# Swapping residues in an antibody Fv against a DUF2922 domain-containing protein

The target is a DUF2922 domain-containing protein from Bacillota.

Target sequence: MAVKLTMSFKNASENTSSYSIDDPRPDVTDVEVQAVMDDMLAKNIFNTSGGDLVSVAGAKVTTTTINELI

Starting Fv, with VH and VL each numbered sequentially: VH: QVQLVQSGAEVKKPGSSVKVSCKASGYSSLLYVINWVRQAPGQGLEWMGRVILEFGITDYAEKFKKRVTITADKSTSTAYMELSSLRSEDTAVYYCAREDLLTGQFEYWGQGTLVTVSS VL: EIVLTQSPDFQSVTPKEKVTITCSANSAVKYIYWYQQKPDQSPKLWVHGTSKLASGVPSRFSGSGSGTDFTLTINSLEAEDAATYYCHHDTRSSSTFGGGTKVEIK

Co-folded model of the target and the binder:
């Protein structure tokens, strides 16, 4: 089972850039994620192909389970 | 490179207080959590509490809740832990550790501060 | 409140042999972290997310487990692996360490 937090931003070219971390805390809150994303925008240490990060587009936690049948 | 530098060793009498500092250097992030963990001689690690530096929000272990105060000065990237009403069993090395806000791992540790409480 | 129980408290192991350290929680937890501490040194993050090795940790280490039972394994013990290992569980409001397992070279 794999758990991943994906944080998505709009860049200066209006394209989406995403950053992921593995195994976020199970009790991580939307407030904590928003605070981290706002800090990433403020510090914006860039070299994206589409320019600086300019705004938050969204965040999600994805859980992947693989059941091998054979 | 993140580095946590703690204040120097202290010798205290029972009933007094101690205040240990923990300064983050190497970069200025306001969105990390400073935890305080102590270790008595020959013993394991014991979590005391934490502060989210940006917000000043604290959480304390129930055992220490009445005697510990953890504060932060975000202008200097420094966290403080003050333990009052010291007893001989409070003799320990006190560590600060930076927690990753989103994963909960204690990624960076200070060098430790020895506090000796002797009558 | 989560309580972590490590076993054994201490083990002395012949070089190149396998070391197994267990960590049991009093109720189910999602992840366990492991720290290595050598004498007179600060702890170091060793394993995160139950099974992911921290940067610089040799591949002879592995972490596994789920629910209440977790394991740190050293496939073939090297001299530099002699240390105390702690398991750790963390939530926003609370944090808990296991009692530690001291590993020595026999």
């Amino acid at each position: 089972m794999a758990v991943k937090l994906t944080m998505s931003f709009k860049n200066a070219s209006e394209n989406t850039s995403s950053y992921s971390i593995d195994d976020p805390r199970p009790d991580v809150t939307d407030v904590e994620v928003q605070a981290v994303m706002d800090d990433m925008l403020a510090k914006n240490i860039f070299n994206t192909s589409g320019g600086d990060l300019v705004s938050v587009a969204g965040a999600k936690v994805t859980t992947t389970t693989i059941n091998e049948l054979i | 490179q993140v580095q946590l530098v703690q204040s120097g060793a202290e010798v205290k009498k029972p009933g007094s207080s101690v205040k240990v500092s923990c300064k983050a250097s190497g970069y200025s992030s306001l969105l990390y959590v400073i935890n305080w963990v102590r270790q008595a001689p020959g013993q394991g690690l014991e979590w005391m509490g934490r502060v989210i530096l940006e917000f000043g929000i604290t959480d304390y272990a129930e055992k220490f809740k009445k005697r510990v105060t953890i504060t932060a000065d975000k202008s200097t990237s420094t966290a403080y832990m003050e333990l009052s009403s010291l007893r001989s069993e409070d003799t320990a090395v006190y560590y600060c550790a930076r927690e990753d806000l989103l994963t909960g791992q204690f990624e960076y540790w200070g060098q430790g501060t020895l506090v000796t409480v002797s009558s | 409140e989560i309580v972590l129980t490590q076993s054994p408290d201490f083990q002395s192991v012949t070089p190149k042999e396998k070391v197994t350290i267990t960590c049991s929680a009093n109720s189910a937890v999602k992840y366990i972290y492991w720290y290595q501490q050598k004498p007179d040194q600060s702890p170091k993050l060793w394993v995160h997310g139950t099974s992911k090795l921290a940067s610089g940790v040799p591949s002879r280490f592995s972490g596994s487990g789920s629910g209440t039972d977790f394991t740190l394994t050293i496939n073939s013990l090297e001299a530099e692996d002699a240390a105390t290992y702690y398991c750790h569980h963390d939530t926003r409001s609370s944090s808990t360490f296991g009692g530690g397992t001291k590993v020595e070279i026999k």

All structures and binding outcomes here are a computer model's predictions, not measurements.

## 1. VL Y31E/R92W

In the starting design, our first parent, VL Tyr31 in CDR-L1 rests on the target's Asp23 and Pro26. VL Arg92 in CDR-L3 has a backbone hydrogen bond to Asp27 and a salt bridge to Glu32, but sits near the like-charged Arg25.

With Y31E/R92W under evaluation, the predicted result is a looser binder than the parent. The model cannot place the mutant reliably. Putting a carboxylate near Asp23 and giving up the salt bridge could each hurt.

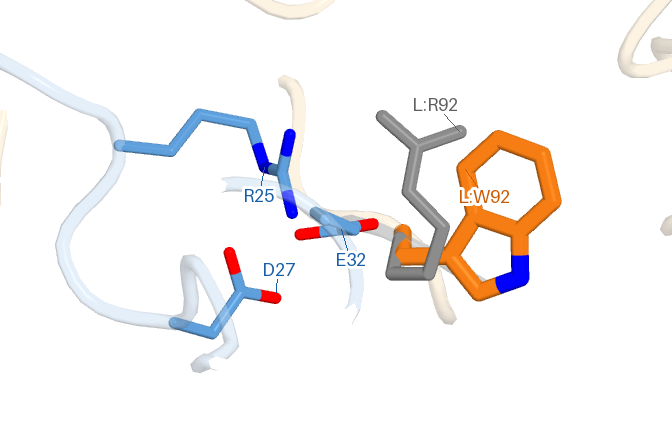
VL R92W, with the mutant laid onto the parent's pose, showing the old side chain in gray, the new one in orange and target Arg25, Asp27 and Glu32 in blue. Each close-up shows one of several predicted models, with close polar atoms joined by dashes; the description keeps to bonds found in a majority of the models.

## 2. VH L31F with VL G49D

VH Leu31 in CDR-H1 lies against Ala35, Val36 and Asp39 on the target's helix. VL Gly49 in CDR-L2 just grazes target Asp23.

The predicted effect of this pair on binding is an impairment. No dependable pose emerges. The ring may be too bulky for the helix surface, or the new aspartate may crowd and repel Asp23.

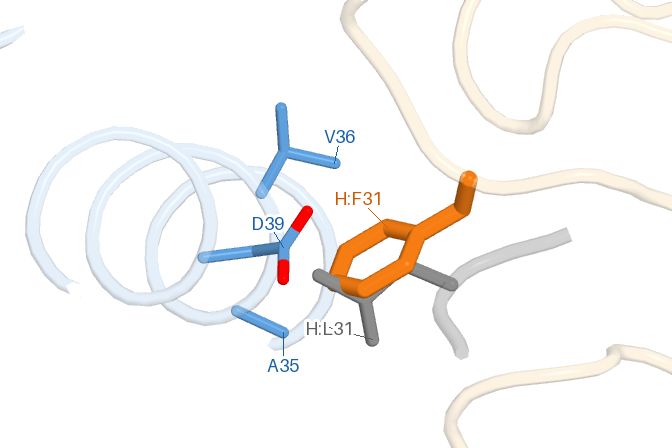
VH L31F beside target Ala35, Val36 and Asp39.

## 3. VL G49K

This swap puts a long, positive side chain on VL Gly49, which only brushes target Asp23.

Trying G49K, the model has binding drop, and it finds no convincing pose. Lysine looks like a natural partner for an aspartate, so I suspect the problem is space. That would also fit the aspartate in mutant 2.

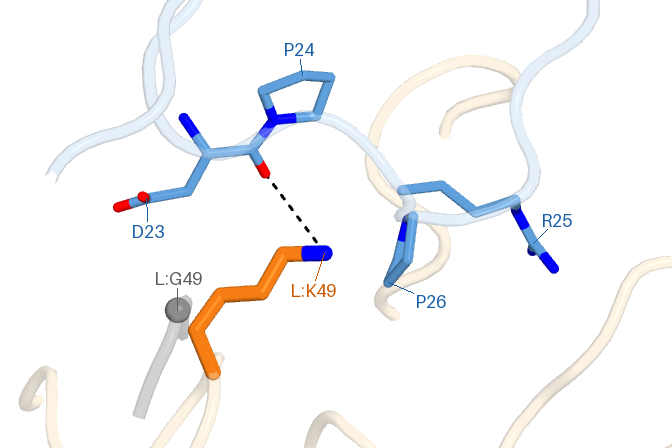
VL G49K beside target Asp23, Pro24, Arg25 and Pro26.

## 4. VL Y31L/D90L

VL Tyr31 covers target Asp23 and Pro26, while VL Asp90 in CDR-L3 makes marginal contact with Arg25.

Y31L/D90L appears to improve predicted binding, and this mutant becomes the parent. Leu31 keeps the Pro26 contact without packing on Asp23, and Leu90 skims Arg25. Leucine may be all the proline ring needs, and removing Asp90 may spare the cost of partly burying a charge. Either swap could be responsible.

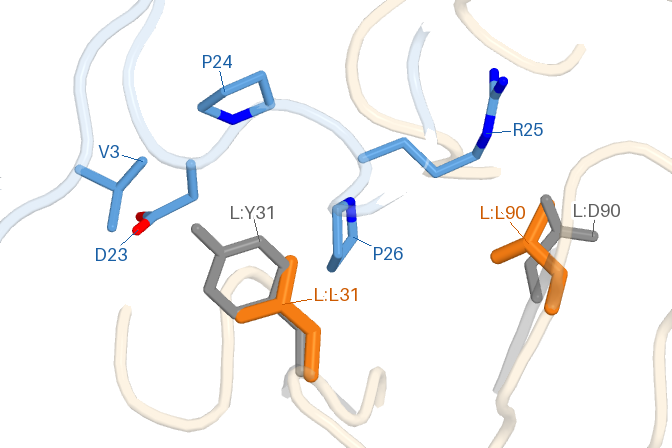
VL Y31L/D90L with target Asp23, Pro24, Arg25 and Pro26.

## 5. VH L102I/T103I

Both positions are in CDR-H3. In this parent, VH Leu102 nestles among target Leu5, Met7 and Ile21 from the strands and Val33 and Val36 from the helix, and its backbone hydrogen-bonds to that of Arg25. VH Thr103 lightly touches the stretch from Ile21 to Arg25.

Built from the parent, the L102I/T103I mutant is predicted to be much the weaker binder, with no trustworthy pose. Isoleucine branches closer to the backbone than leucine and may fit the pocket poorly. The extra bulk at 103 could equally be at fault.

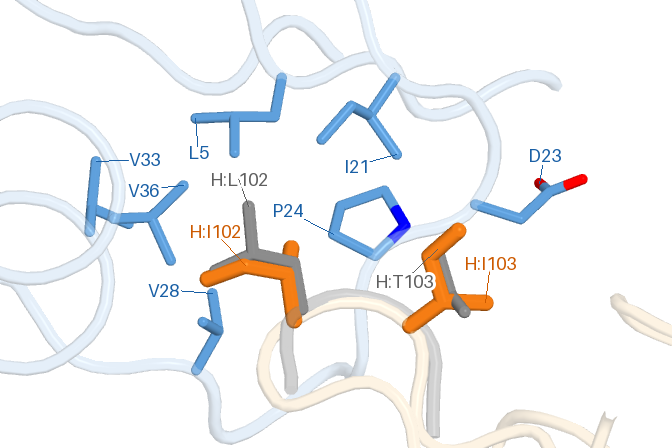
VH L102I/T103I with target Leu5, Ile21, Asp23, Pro24, Val33 and Val36.

## 6. VH S28E with VL K30E

VH Ser28 in CDR-H1 is just within reach of target Lys43, and VL Lys30 in CDR-L1 leans on Pro26.

My note on this pair reads: probably a better binder, by the model's account. Both swaps are carried forward. Glu28 still only grazes Lys43 and Glu30 still leans on Pro26, so the contacts don't explain the gain. Longer-range attraction to Lys43 or Arg25 is one possibility.

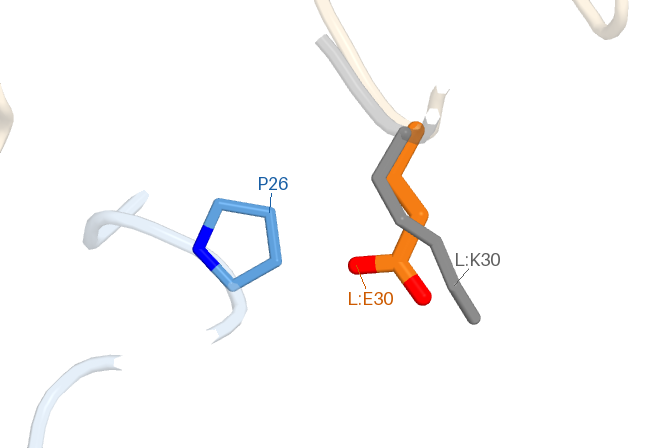
VL K30E next to target Pro26.

## 7. VH L102N with VL G49H

VH Leu102 fills the target's hydrophobic pocket between strands and helix, and VL Gly49 sits at the edge of Asp23.

When this pair is evaluated, the model gives a far looser binder than the parent and cannot settle on a pose. Asparagine is close to leucine in size, but its amide would find few hydrogen-bond partners in that pocket. Histidine also adds bulk at 49, so the blame may be shared.

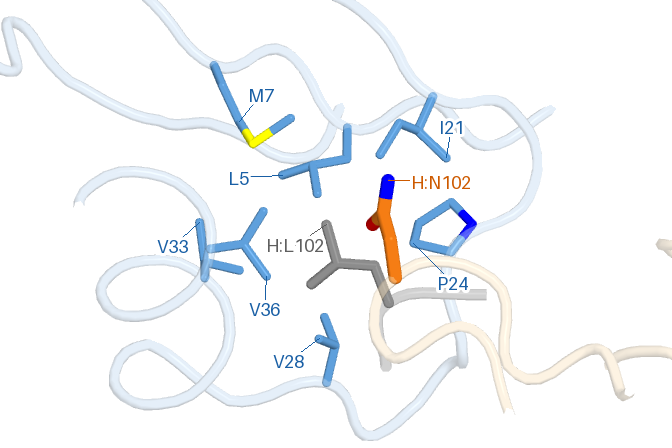
VH L102N, with the mutant laid onto the parent's pose, among target Leu5, Met7, Ile21, Val33 and Val36.

## 8. VH T103Y

VH Thr103 runs alongside target Ile21 through Arg25, touching them only lightly.

T103Y comes out as a large predicted impairment, and the pose becomes uncertain. A small residue probably lets CDR-H3 lie close to the target loop, whereas a ring pushes it away. Light contact does not necessarily mean spare room.

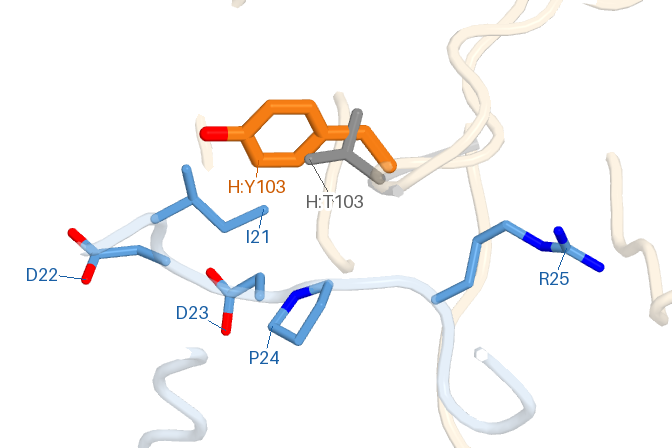
VH T103Y alongside target Ile21, Asp22, Asp23, Pro24 and Arg25.

## 9. VL L90V

In the current parent, VL Leu90 packs against target Arg25.

With L90V tried, binding holds about steady, per the model, and the parent stays. The shorter valine only brushes Arg25, which suggests that close packing here contributes little.

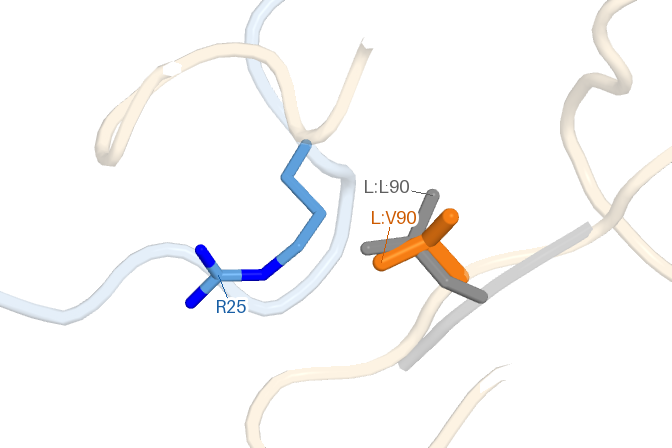
VL L90V near target Arg25.

## 10. VH S29A/L101N

VH Ser29 in CDR-H1 hydrogen-bonds to target Asp39. VH Leu101 in CDR-H3 rests on Glu32 and has a backbone hydrogen bond to Arg25.

S29A/L101N appears to impair predicted binding severely, leaving no reliable pose. Alanine lacks the hydroxyl, and asparagine gives up leucine's nonpolar surface. This mutant cannot tell us which loss matters more.

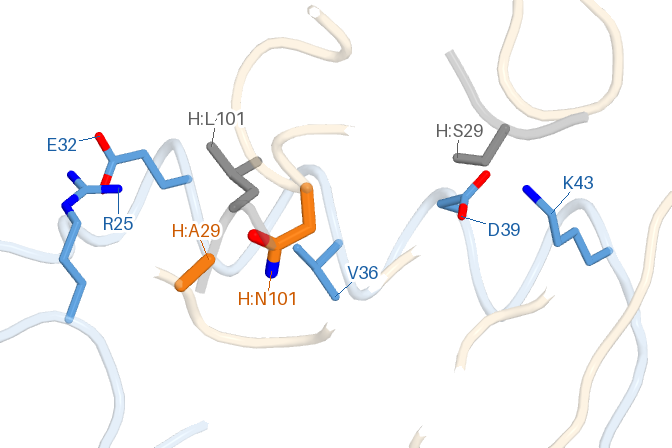
VH S29A/L101N with target Arg25, Glu32, Val36, Asp39 and Lys43.

## 11. VH L101E with VL T91Q

VH Leu101 lies on target Glu32 and hydrogen-bonds to Arg25, while VL Thr91 in CDR-L3 has faint contact with Arg25 and Asp27.

This mutant of the parent is by far the weaker binder in the model, which cannot position it with confidence. Glu101 would put a negative charge against Glu32, a plausible cause, though the longer Gln91 may contribute.

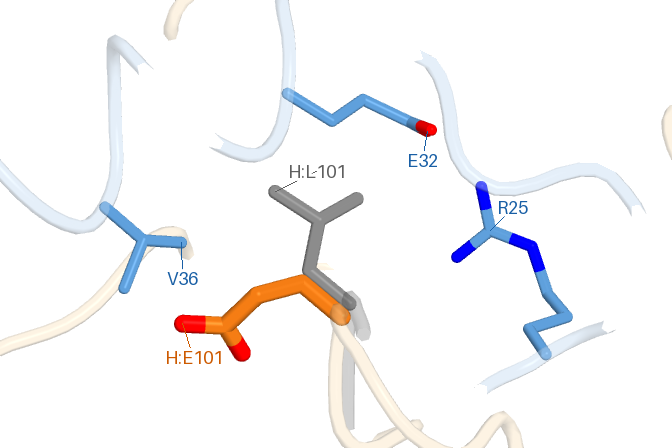
VH L101E with target Arg25, Glu32 and Val36.

## 12. VH S29I with VL L31G

VH Ser29 supplies the hydrogen bond to target Asp39, and VL Leu31 covers Pro26.

The note here: probably a much worse binder, going by the prediction. Ile29 merely skims Asp39 and Lys43, Gly31 has no lasting contact, and VL Arg92 loses its packing on target Thr29. Uncovering Pro26 may loosen the hold on that loop, but the change at VH 29 could matter too.

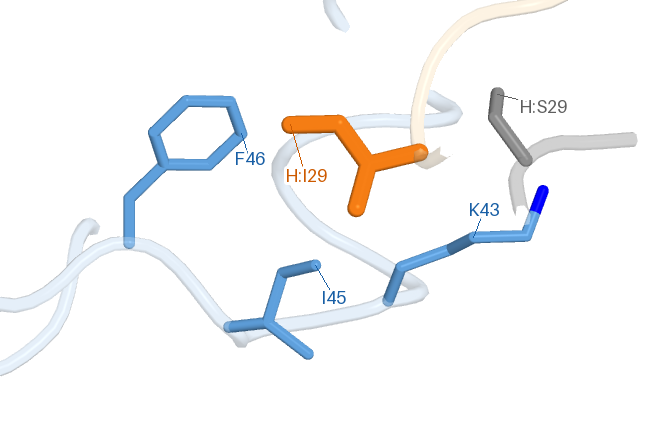
VH S29I, with the parent laid onto the mutant's pose, near target Lys43, Ile45 and Phe46.

## 13. VH L101I with VL E30R

VH Leu101 contacts target Glu32 and Arg25, and VL Glu30 sits against Pro26.

Evaluating this pair yields a predicted binder that is far looser than the parent. Yet Ile101 keeps both contacts, Arg30 reaches Met1 as well as Pro26, and VH Glu99 gains a salt bridge to Arg25. The contacts don't account for the loss. Isoleucine's shape or the return of positive charge at VL 30 might.

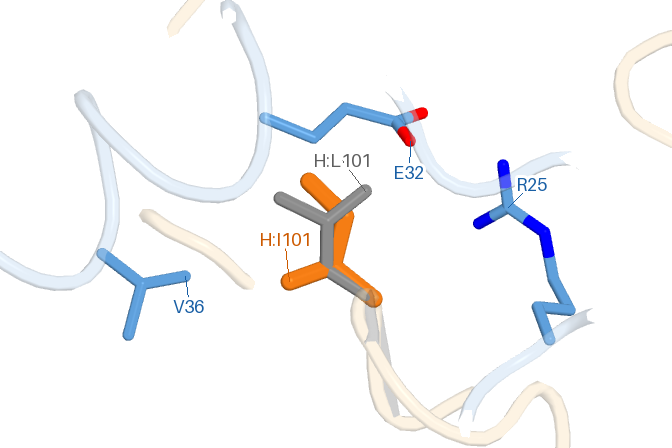
VH L101I with target Arg25, Glu32 and Val36.

## 14. VH E99N

VH Glu99 in CDR-H3 makes only glancing contact with target Arg25.

E99N registers as a predicted improvement and becomes the parent. Asn99 itself has no persistent target contact, but packing spreads elsewhere: VH Leu30 gains Met40, VH Leu101 gains Val36 and VH Leu102 gains Val28. VL Arg92 no longer has its charge close to that of Arg25, and VH Ser29 loses its hydrogen bond to Asp39.

The benefit looks indirect, perhaps because removing the charge lets the loops seat better. It also suggests the Ser29 hydrogen bond is dispensable.

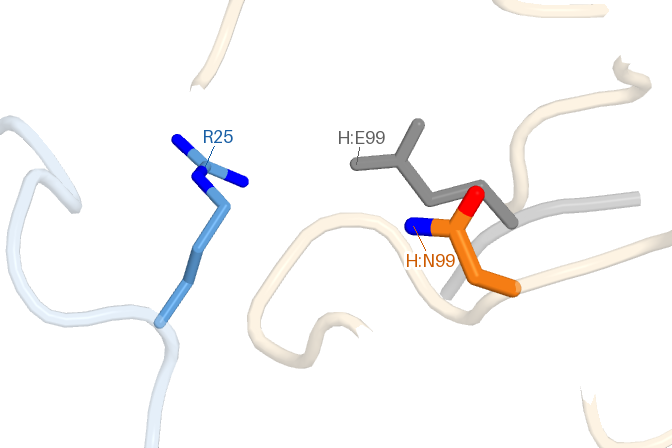
VH E99N near target Arg25.

## 15. VH L101F with VL R92K

VH Leu101 now packs on target Glu32 and Val36. VL Arg92 lies along Arg25, Thr29 and Glu32, with its backbone hydrogen bond to Asp27.

Trying this pair lowers binding, per the model. Phe101 keeps Glu32 and the hydrogen bond to Arg25 but loses Val36, Lys92 retains only the Asp27 hydrogen bond, and VH Leu102 slips off Leu5. Both swaps conserve chemical character, so shape is the likely issue at one or both sites.

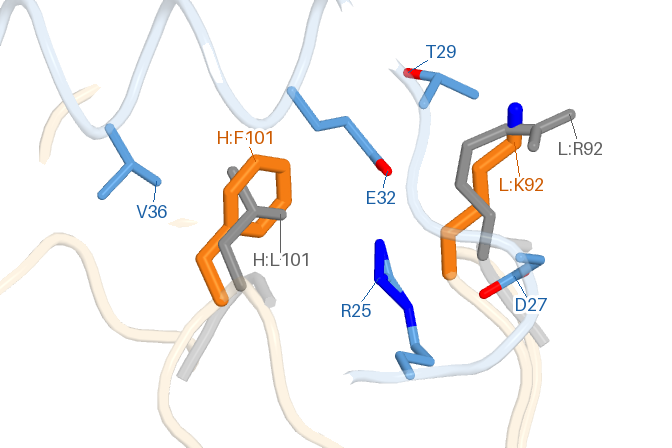
VH L101F and VL R92K with target Arg25, Asp27, Thr29, Glu32 and Val36.

## 16. VH L102G

VH Leu102 is surrounded by target Leu5, Met7, Ile21, Val28, Glu32, Val33 and Val36, and pairs backbone to backbone with Arg25.

L102G appears to cut predicted binding drastically, and no credible pose remains. Glycine could still form the backbone hydrogen bond, but it would leave the pocket empty and the loop more flexible. As a lone swap, it is the clearest evidence that this side chain anchors the interface.

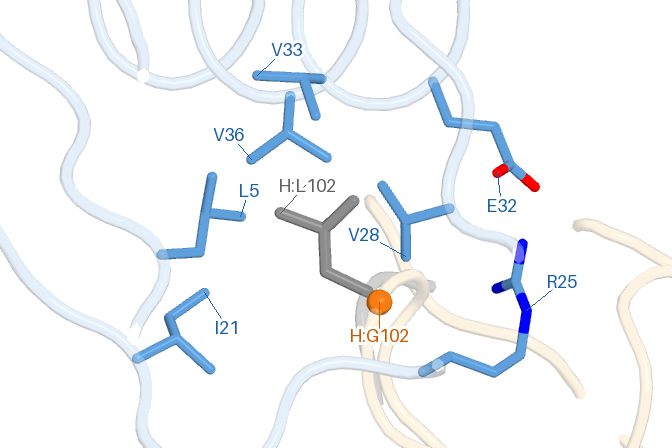
VH L102G, with the mutant laid onto the parent's pose, among target Leu5, Ile21, Arg25, Val28, Val33 and Val36.

## The best design and what the target wants

Mutant 14 is the best overall, carrying VH S28E/E99N and VL K30E/Y31L/D90L. It is predicted to bind far better than the start, with a confidently modelled interface.

Final sequence: VH: QVQLVQSGAEVKKPGSSVKVSCKASGYESLLYVINWVRQAPGQGLEWMGRVILEFGITDYAEKFKKRVTITADKSTSTAYMELSSLRSEDTAVYYCARNDLLTGQFEYWGQGTLVTVSS VL: EIVLTQSPDFQSVTPKEKVTITCSANSAVELIYWYQQKPDQSPKLWVHGTSKLASGVPSRFSGSGSGTDFTLTINSLEAEDAATYYCHHLTRSSSTFGGGTKVEIK

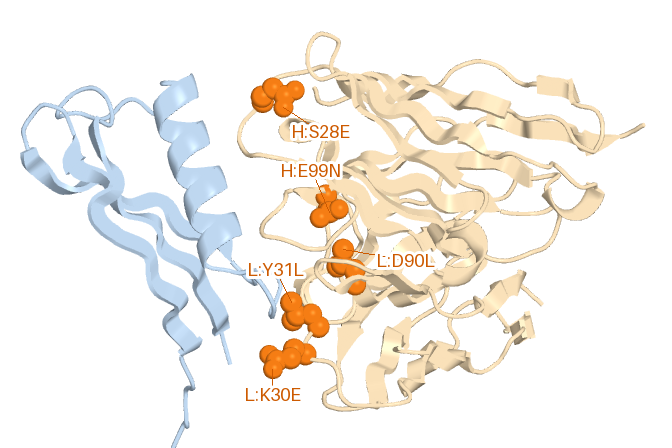
The whole final complex, with the target in pale blue, the binder in pale orange and side chains that differ from the start as orange spheres.

The predictions favor leucine at VH 102, sunk between the target's strands and helix, with Leu101 beside it and both making backbone hydrogen bonds to Arg25. VH Leu30, Leu31 and Phe55 add nonpolar cover along the helix at Ala35, Val36 and Met40. On the target loop, the favored arrangement has VL Leu31 and Glu30 on Pro26, VL Lys52 salt-bridged to Asp23, and VL Arg92 spanning Arg25, Asp27, Thr29 and Glu32.

Near Arg25, the model prefers neutral asparagine to glutamate at VH 99 and accepts leucine or valine at VL 90. The glutamates at VH 28 and VL 30 are supported only as a pair, as are the leucines at VL 31 and 90.

The predictions argue against enlarging VL Gly49 or VH Thr103, and against emptying the pocket under VH 102. Every mutant that replaces VH Leu101, VH Leu102 or VL Arg92 fares worse, even with similar side chains, although most of those carry a second swap.